The target is an LpdD-like chaperone-like domain-containing protein from Oscillospiraceae.

Target sequence: MKHFTHEQMFRGKPITAEITVTDCGVQVGLYGGDKPHIGAVGIAAPDGNITVTQFEGHKEGILCQHWCEELFKAVNCPVVVSAGIHYDNASKEEILQVVEISNVLLGIGIRKLQSI

Starting minibinder sequence: SIKEDFAGVSLEDKIEFAKSFEEYKNAGKTPLEIYLLLKSKFKERMKKQGLEKSFTSGLTAVIVLYEVGEISDKKDVLDAMIN

Predicted complex (target, then binder):
Amino acid sequence: MKHFTHEQMFRGKPITAEITVTDCGVQVGLYGGDKPHIGAVGIAAPDGNITVTQFEGHKEGILCQHWCEELFKAVNCPVVVSAGIHYDNASKEEILQVVEISNVLLGIGIRKLQSI
Amino acid sequence: SIKEDFAGVSLEDKIEFAKSFEEYKNAGKTPLEIYLLLKSKFKERMKKQGLEKSFTSGLTAVIVLYEVGEISDKKDVLDAMIN
């Protein structure tokens, strides 16, 4: 079983991807900002069907969906992604930066998965 | 940026994307439903052009902005893809 973590700083706080790799699955925690939390969870089943649970008042569900899609393509195994990123008073441009950082962290995660 | 993610997408496809987004919104679809419907509609077109990855990144950003209230209609979506 392998573990790796990578992150990118934004507004003085990290956005972190914590990834656990098993023989038959990948588990991800995607957390960051002023108040890291769990706002949504995505699950890619063995057949590739993806479901997302988004908790009331949270908006990370789309990130969970996207991470599950790309990770399942990369590993063809079950995937679990939990996510919670919050920055106080985030502008439109800052929200876009958070999404871009999520995409960068996903790319790094996939490259690391492919190197093992 | 959304503009960079859609840079290789034709103006015609950008306009169709923005119109479809608004149609799904007006039909009462949730943000996740809109994401899946737009992805399904454009997936093969984008794949044939080698744009699937960048398109999915841009789509994700559009839906995130919609969910937080920064994008609301086809004008906002089209502006984000062009400007």
């Amino acid at each position: 079983m392998k573990h790796f973590t990578h992150e990118q700083m934004f507004r003085g706080k990290p956005i972190t991807a914590e990834i656990t790799v098993t023989d038959c699955g990948v588990q991800v925690g995607l957390y960051g900002g002023d108040k890291p939390h769990i706002g949504a969870v995505g699950i890619a089943a063995p057949d590739g069907n993806i479901t997302v649970t988004q908790f009331e008042g949270h908006k990370e569900g789309i990130l969970c969906q996207h991470w599950c899609e790309e990770l399942f393509k990369a590993v063809n195994c079950p995937v679990v992604v939990s996510a919670g990123i919050h920055y106080d008073n985030a502008s439109k441009e800052e929200i876009l930066q958070v999404v871009e950082i999520s995409n960068v962290l996903l790319g790094i995660g996939i490259r690391k998965l492919q190197s093992i | 940026s959304i503009k960079e993610d859609f840079a290789g997408v034709s103006l015609e496809d950008k306009i169709e994307f923005a119109k479809s987004f608004e149609e799904y919104k007006n039909a009462g679809k949730t943000p996740l439903e809109i994401y899946l419907l737009l992805k399904s509609k454009f997936k093969e077109r984008m794949k044939k052009q080698g744009l699937e990855k960048s398109f999915t990144s841009g789509l994700t950003a559009v839906i995130v902005l919609y969910e937080v209230g920064e994008i609301s209609d086809k004008k906002d979506v089209l502006d984000a893809m062009i400007n």

Every structure and binding outcome here is computed, not measured.

## Variant 1: Pro31→Leu

Pro31→Leu is worth a look, because it is predicted to impair binding severely. The binder's Pro31, in helix 3, only grazes target Ile62, yet leucine leaves no reliable bound arrangement. So light a contact hardly explains this; proline may instead set the local backbone shape.

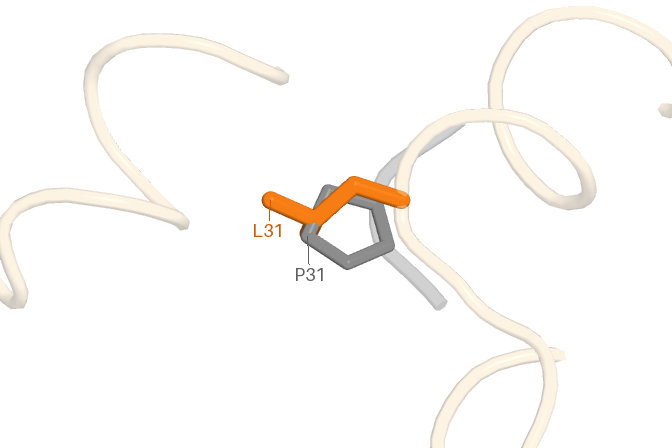
Pro31→Leu, with the old side chain gray and the new one orange; target residues, blue in other close-ups, are too distant to appear. Only one of the repeated predictions is pictured each time, with dashes for its possible hydrogen bonds; the discussion ignores those that don't recur across predictions.

## Variant 2: Ala61→Ser

The Ala61→Ser complex is predicted to hold about as tightly as the baseline. Both side chains, on binder helix 4, just brush target Leu96 and Val99, suggesting that a small hydroxyl is tolerated but adds nothing. Alanine stays.

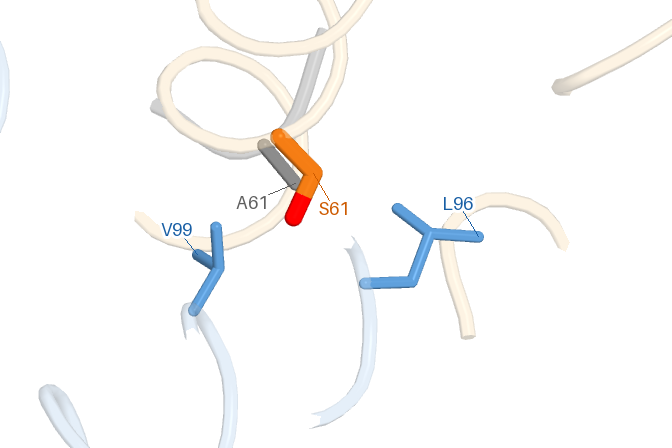
Ala61→Ser beside target Leu96 and Val99.

## Variant 3: Glu70→Asp

The predicted affinity of Glu70→Asp comes out far behind the baseline. Glu70, in a binder loop, rests against target Lys92, and with aspartate the binder cannot be placed with confidence. The charge is unchanged, so glutamate's extra reach may be what matters.

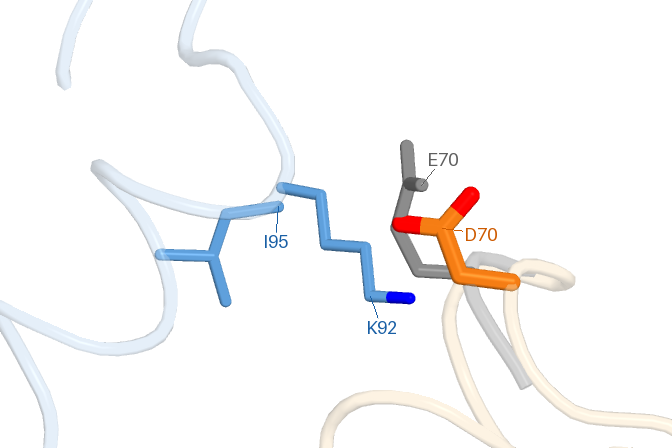
Glu70→Asp with target Lys92 and Ile95.

## Variant 4: Leu36→Ile

What Leu36→Ile does to predicted binding is improve it. On binder helix 3, leucine only skims target Gln65 and Glu69, whereas isoleucine settles against Gln65. Branching nearer the backbone probably fits this surface better. The swap joins the baseline.

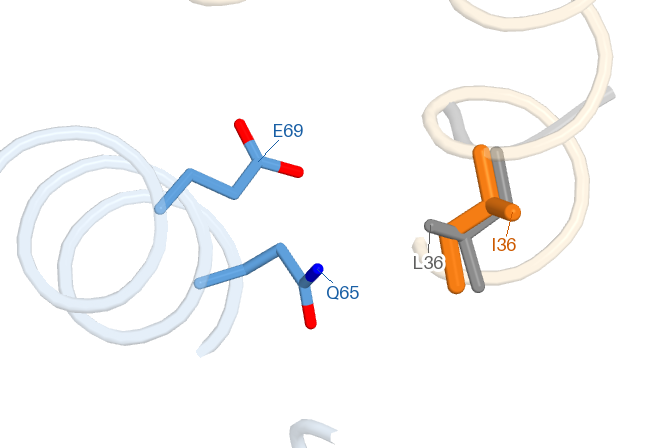
Leu36→Ile beside target Gln65 and Glu69.

## Variant 5: Tyr35→Arg

With Tyr35→Arg, the binder is predicted to grip the target far more tightly. Tyrosine, on helix 3, lies against target Ile62, Gln65 and Glu69, hydrogen-bonding to the last. Arginine lies along target Ile62 and His66, hydrogen-bonds to Gln65 and forms a salt bridge with Glu69. A long stem with a positive tip seems well suited to a hydrophobic patch beside an acid.

Binder Leu32 also gains contact with target Gly61 and a backbone hydrogen bond to Gln65, while binder Thr60 leaves target Ile62. The swap is carried forward.

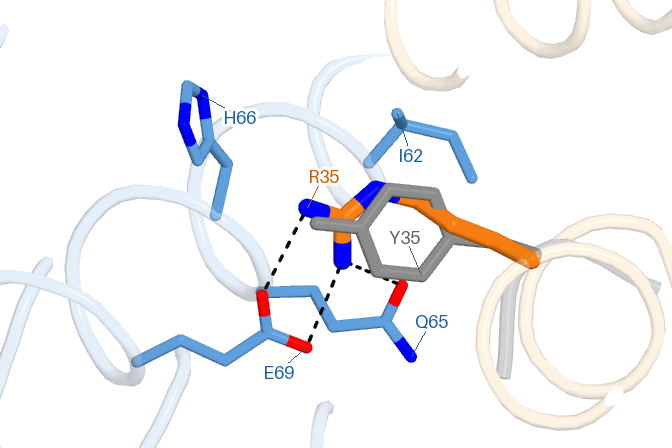
Tyr35→Arg among target Ile62, Gln65, His66 and Glu69.

## Variant 6: Met81→Ile

Met81→Ile leaves predicted binding about where it is. Neither residue, on binder helix 5, keeps a lasting contact with the target, which probably explains the indifference. Methionine stays.

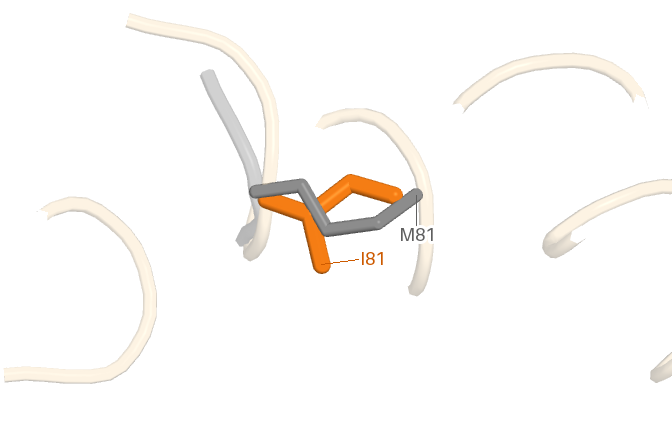
Met81→Ile, with no target residue near enough to draw.

## Variant 7: Pro31→Ile

The Pro31→Ile complex is predicted to hold far less tightly than the baseline. Proline's glancing contact with target Ile62 gives way to an uncertain placement of the binder. As with leucine, hydrophobic bulk apparently cannot replace the ring's backbone constraint.

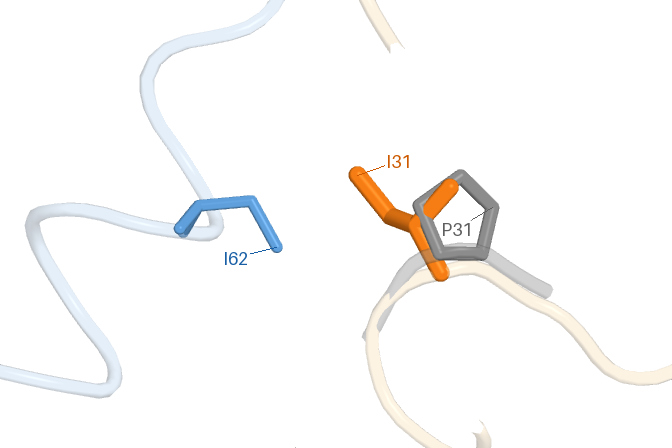
Pro31→Ile laid onto the earlier design's pose, near target Ile62.

## Variant 8: Val64→Trp

The computed affinity of Val64→Trp falls far behind the baseline. Valine, on binder helix 4, nestles against target Ile62 and Val99. Tryptophan keeps these and also reaches target Lys59, Glu60, Leu63 and Ile95. Touching more is no guarantee of fitting better: the large ring probably crowds a snug site.

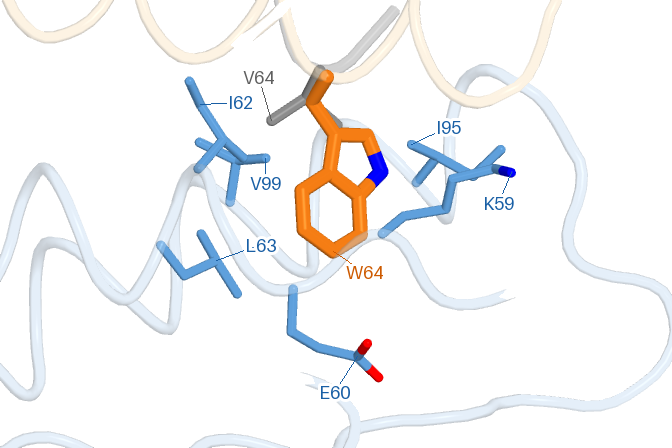
Val64→Trp among target Lys59, Glu60, Ile62, Leu63, Ile95 and Val99.

## Variant 9: Leu32→Glu

What Leu32→Glu does to modelled binding is reduce it sharply. Leucine, on binder helix 3, covers target Val52, Gly61, Ile62 and Gln65, and its backbone hydrogen-bonds to Gln65. Glutamate yields no dependable complex, plausibly because burying a charge on this largely nonpolar patch is costly.

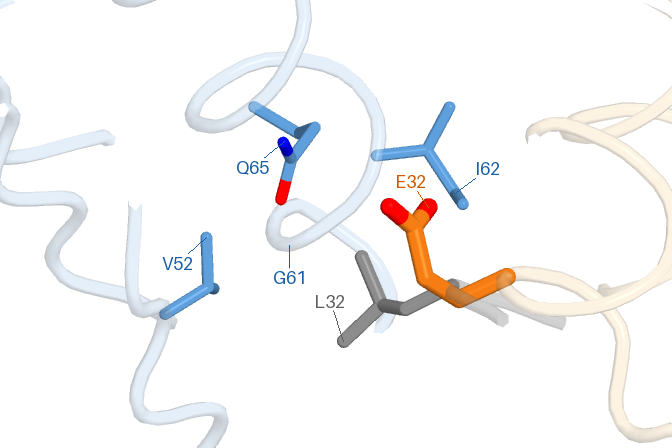
Leu32→Glu with target Val52, Gly61, Ile62 and Gln65.

## Variant 10: Ile36→Glu

With Ile36→Glu, the binder is expected to hold the target more loosely. Glutamate preserves isoleucine's contact with target Gln65 and adds a hydrogen bond to it, but sits near target Glu69. Repulsion between the acids likely outweighs the new bond.

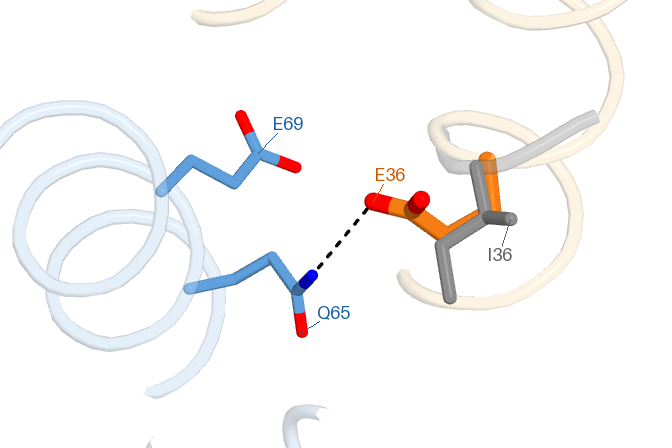
Ile36→Glu beside target Gln65 and Glu69.

## Variant 11: Ala61→Gly

Ala61→Gly merits attention, because it badly impairs predicted binding. Glycine still brushes target Leu96 but no longer Val99. Further away, binder Leu32 loses target Gly61, and both Leu32 and Arg35 lose their hydrogen bonds to target Gln65. Glycine's flexibility may loosen helix 4 and unsettle the wider interface.

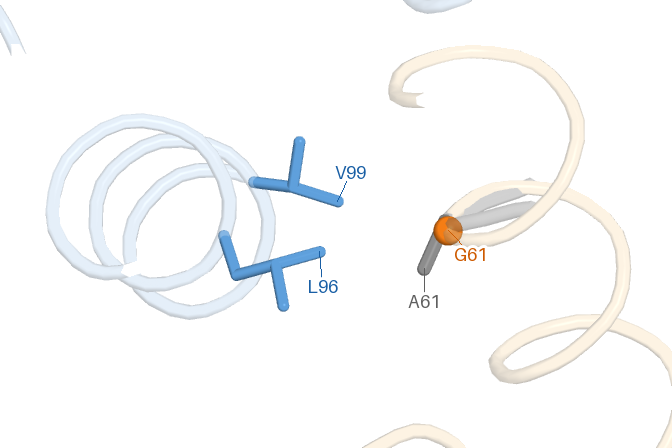
Ala61→Gly beside target Leu96 and Val99.

## Variant 12: Ile63→Met

The Ile63→Met complex is predicted to hold more tightly than the baseline. Both residues, on binder helix 4, lean on target Ile62, and binder Thr60 now meets target His66. The flexible, unbranched methionine may let the helix seat more comfortably. The baseline takes this swap.

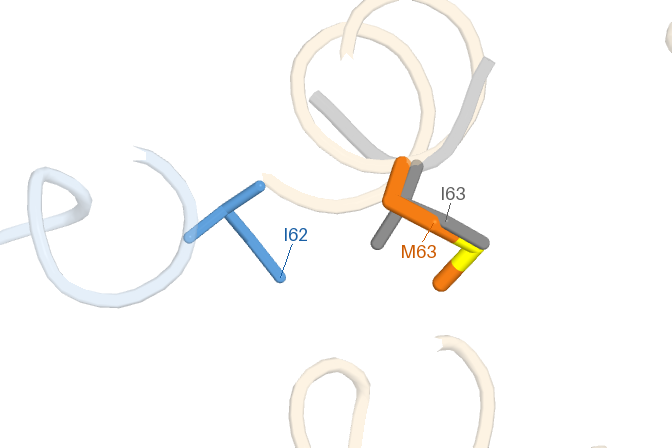
Ile63→Met beside target Ile62.

## Variant 13: Thr60→Val

The predicted affinity of Thr60→Val comes out roughly even with the baseline. On binder helix 4, the similarly shaped valine keeps threonine's contact with target His66, suggesting the hydroxyl is dispensable. Binder Arg35 gains packing against target Gln65 but loses a hydrogen bond to His66. Threonine stays.

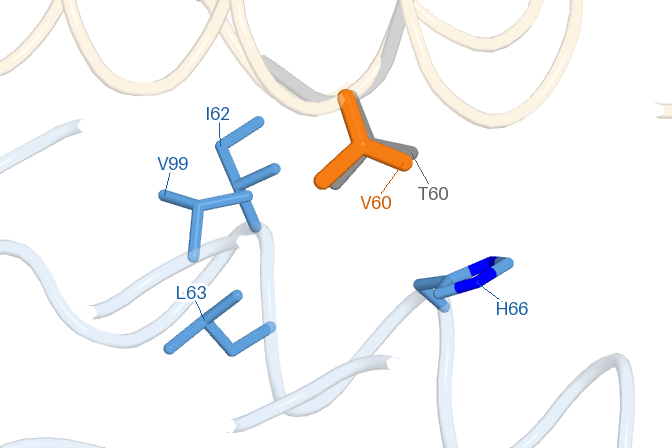
Thr60→Val with target Ile62, Leu63, His66 and Val99.

## Variant 14: Glu67→Leu

The effect of Glu67→Leu on predicted binding is a steep drop. Glutamate, on binder helix 4, hydrogen-bonds to target Gln54 and rests against Lys59. Leucine touches target Lys59 and Ile62 but cannot make that bond, and binder Leu32 and Arg35 lose theirs to target Gln65. The polar link may help align the whole binder.

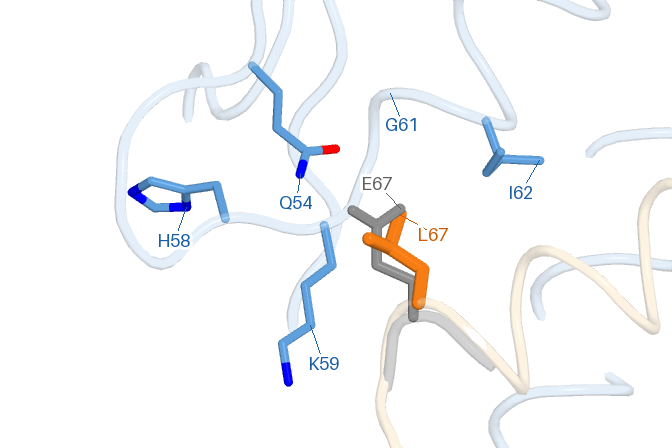
Glu67→Leu with target Gln54, His58, Lys59, Gly61 and Ile62.

## Variant 15: Val64→Arg

With Val64→Arg, the binder is predicted to hold far more loosely. Valine's fit against target Ile62 and Val99 gives way to no trustworthy bound structure. Together with tryptophan's result, this points to a site suited to a compact, nonpolar side chain.

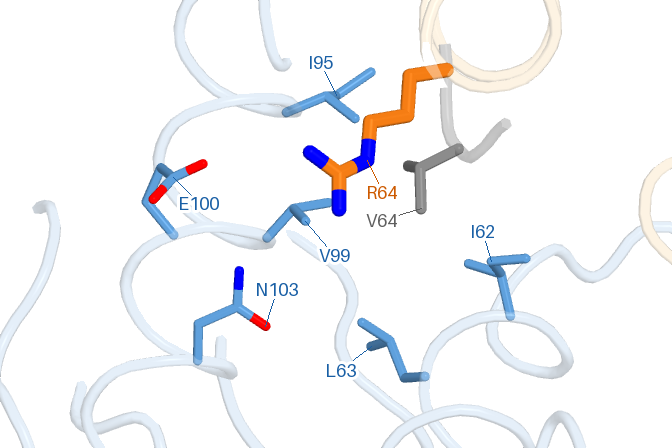
Val64→Arg among target Ile62, Leu63, Ile95, Val99, Glu100 and Asn103.

## Variant 16: Ala61→Glu

Ala61→Glu is worth noting, because it greatly weakens computed binding. No convincing complex emerges, perhaps because alanine's spot beside the hydrophobic target Leu96 and Val99 cannot accept a long, charged side chain, although it tolerates the small, neutral serine.

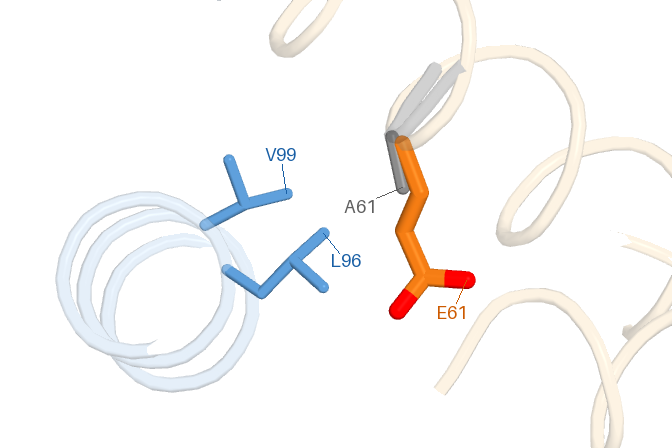
Ala61→Glu laid onto the earlier design's pose, near target Leu96 and Val99.

## Variant 17: Thr60→Leu

The Thr60→Leu complex is modelled as about as tight as the baseline. Leucine keeps target His66 and reaches Val99, while binder Val64 picks up target Leu63 and binder Glu67 meets target Ile62. Binder Ser57 loses its hydrogen bond to target Asn103, which may cancel these gains. Threonine again stays.

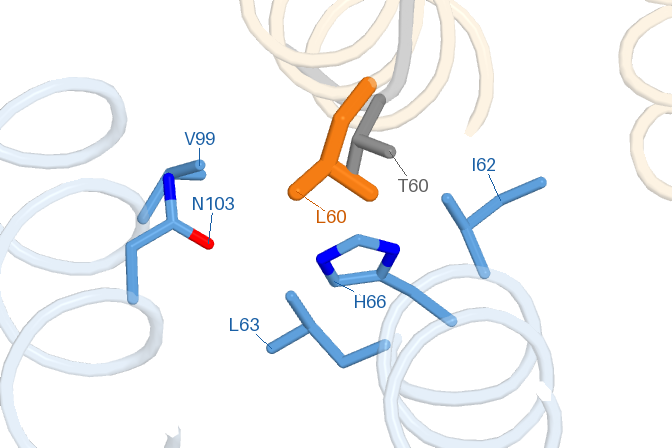
Thr60→Leu with target Ile62, Leu63, His66, Val99 and Asn103.

## Variant 18: Val68→Trp

The predicted affinity of Val68→Trp is about level with the baseline. On binder helix 4, tryptophan retains valine's contacts with target Lys59 and Ile95 and hydrogen-bonds to the Lys59 backbone. Binder Glu67 gains hydrogen bonds to the backbone of target Gly61 and Ile62, and binder Val64 reaches target Leu63, but binder Ser57 loses its bond to target Asn103. There seems to be room for bulk here, without net benefit, and valine stays.

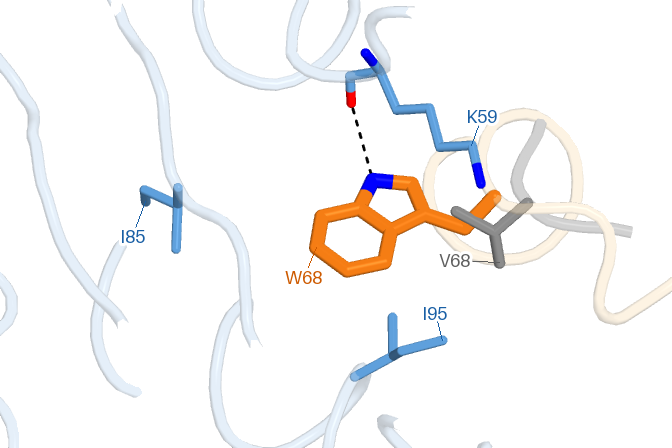
Val68→Trp with target Lys59, Ile85 and Ile95.

## What this target wants

The best design combines Tyr35→Arg + Leu36→Ile + Ile63→Met. It is predicted to bind far better than the starting design, through a confidently modelled interface.

Final sequence: SIKEDFAGVSLEDKIEFAKSFEEYKNAGKTPLEIRILLKSKFKERMKKQGLEKSFTSGLTAVMVLYEVGEISDKKDVLDAMIN

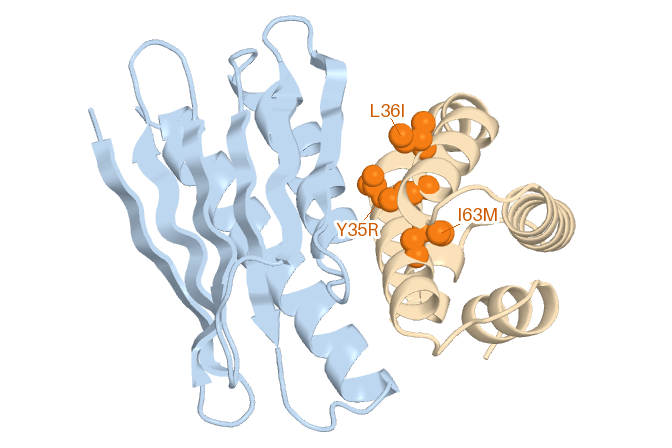
The final complex, with the target pale blue, the binder pale orange and the side chains changed from the start as orange spheres.

The predictions favor a binder whose helices 3 and 4 surround target Ile62 with well-fitted nonpolar side chains: leucine at 32, methionine at 63 and a compact valine at 64. Alongside, they favor arginine at 35 to pair with target Glu69, isoleucine at 36 against target Gln65, and glutamates at 67 and 70 to reach target Gln54 and Lys92, respectively. Binder Lys39 also pairs with target Glu69, and binder Ile2 and Leu65 cover target Leu96, though no variant tests them.

They also favor keeping binder Pro31 and a small residue, alanine or serine, at 61, whereas positions 60, 68 and 81 tolerate the swaps tried. The predictions argue against bulk at 64, charge at 32, 61 or 64, an acid at 36, glycine at 61, a nonpolar replacement at 67 and a shorter acid at 70.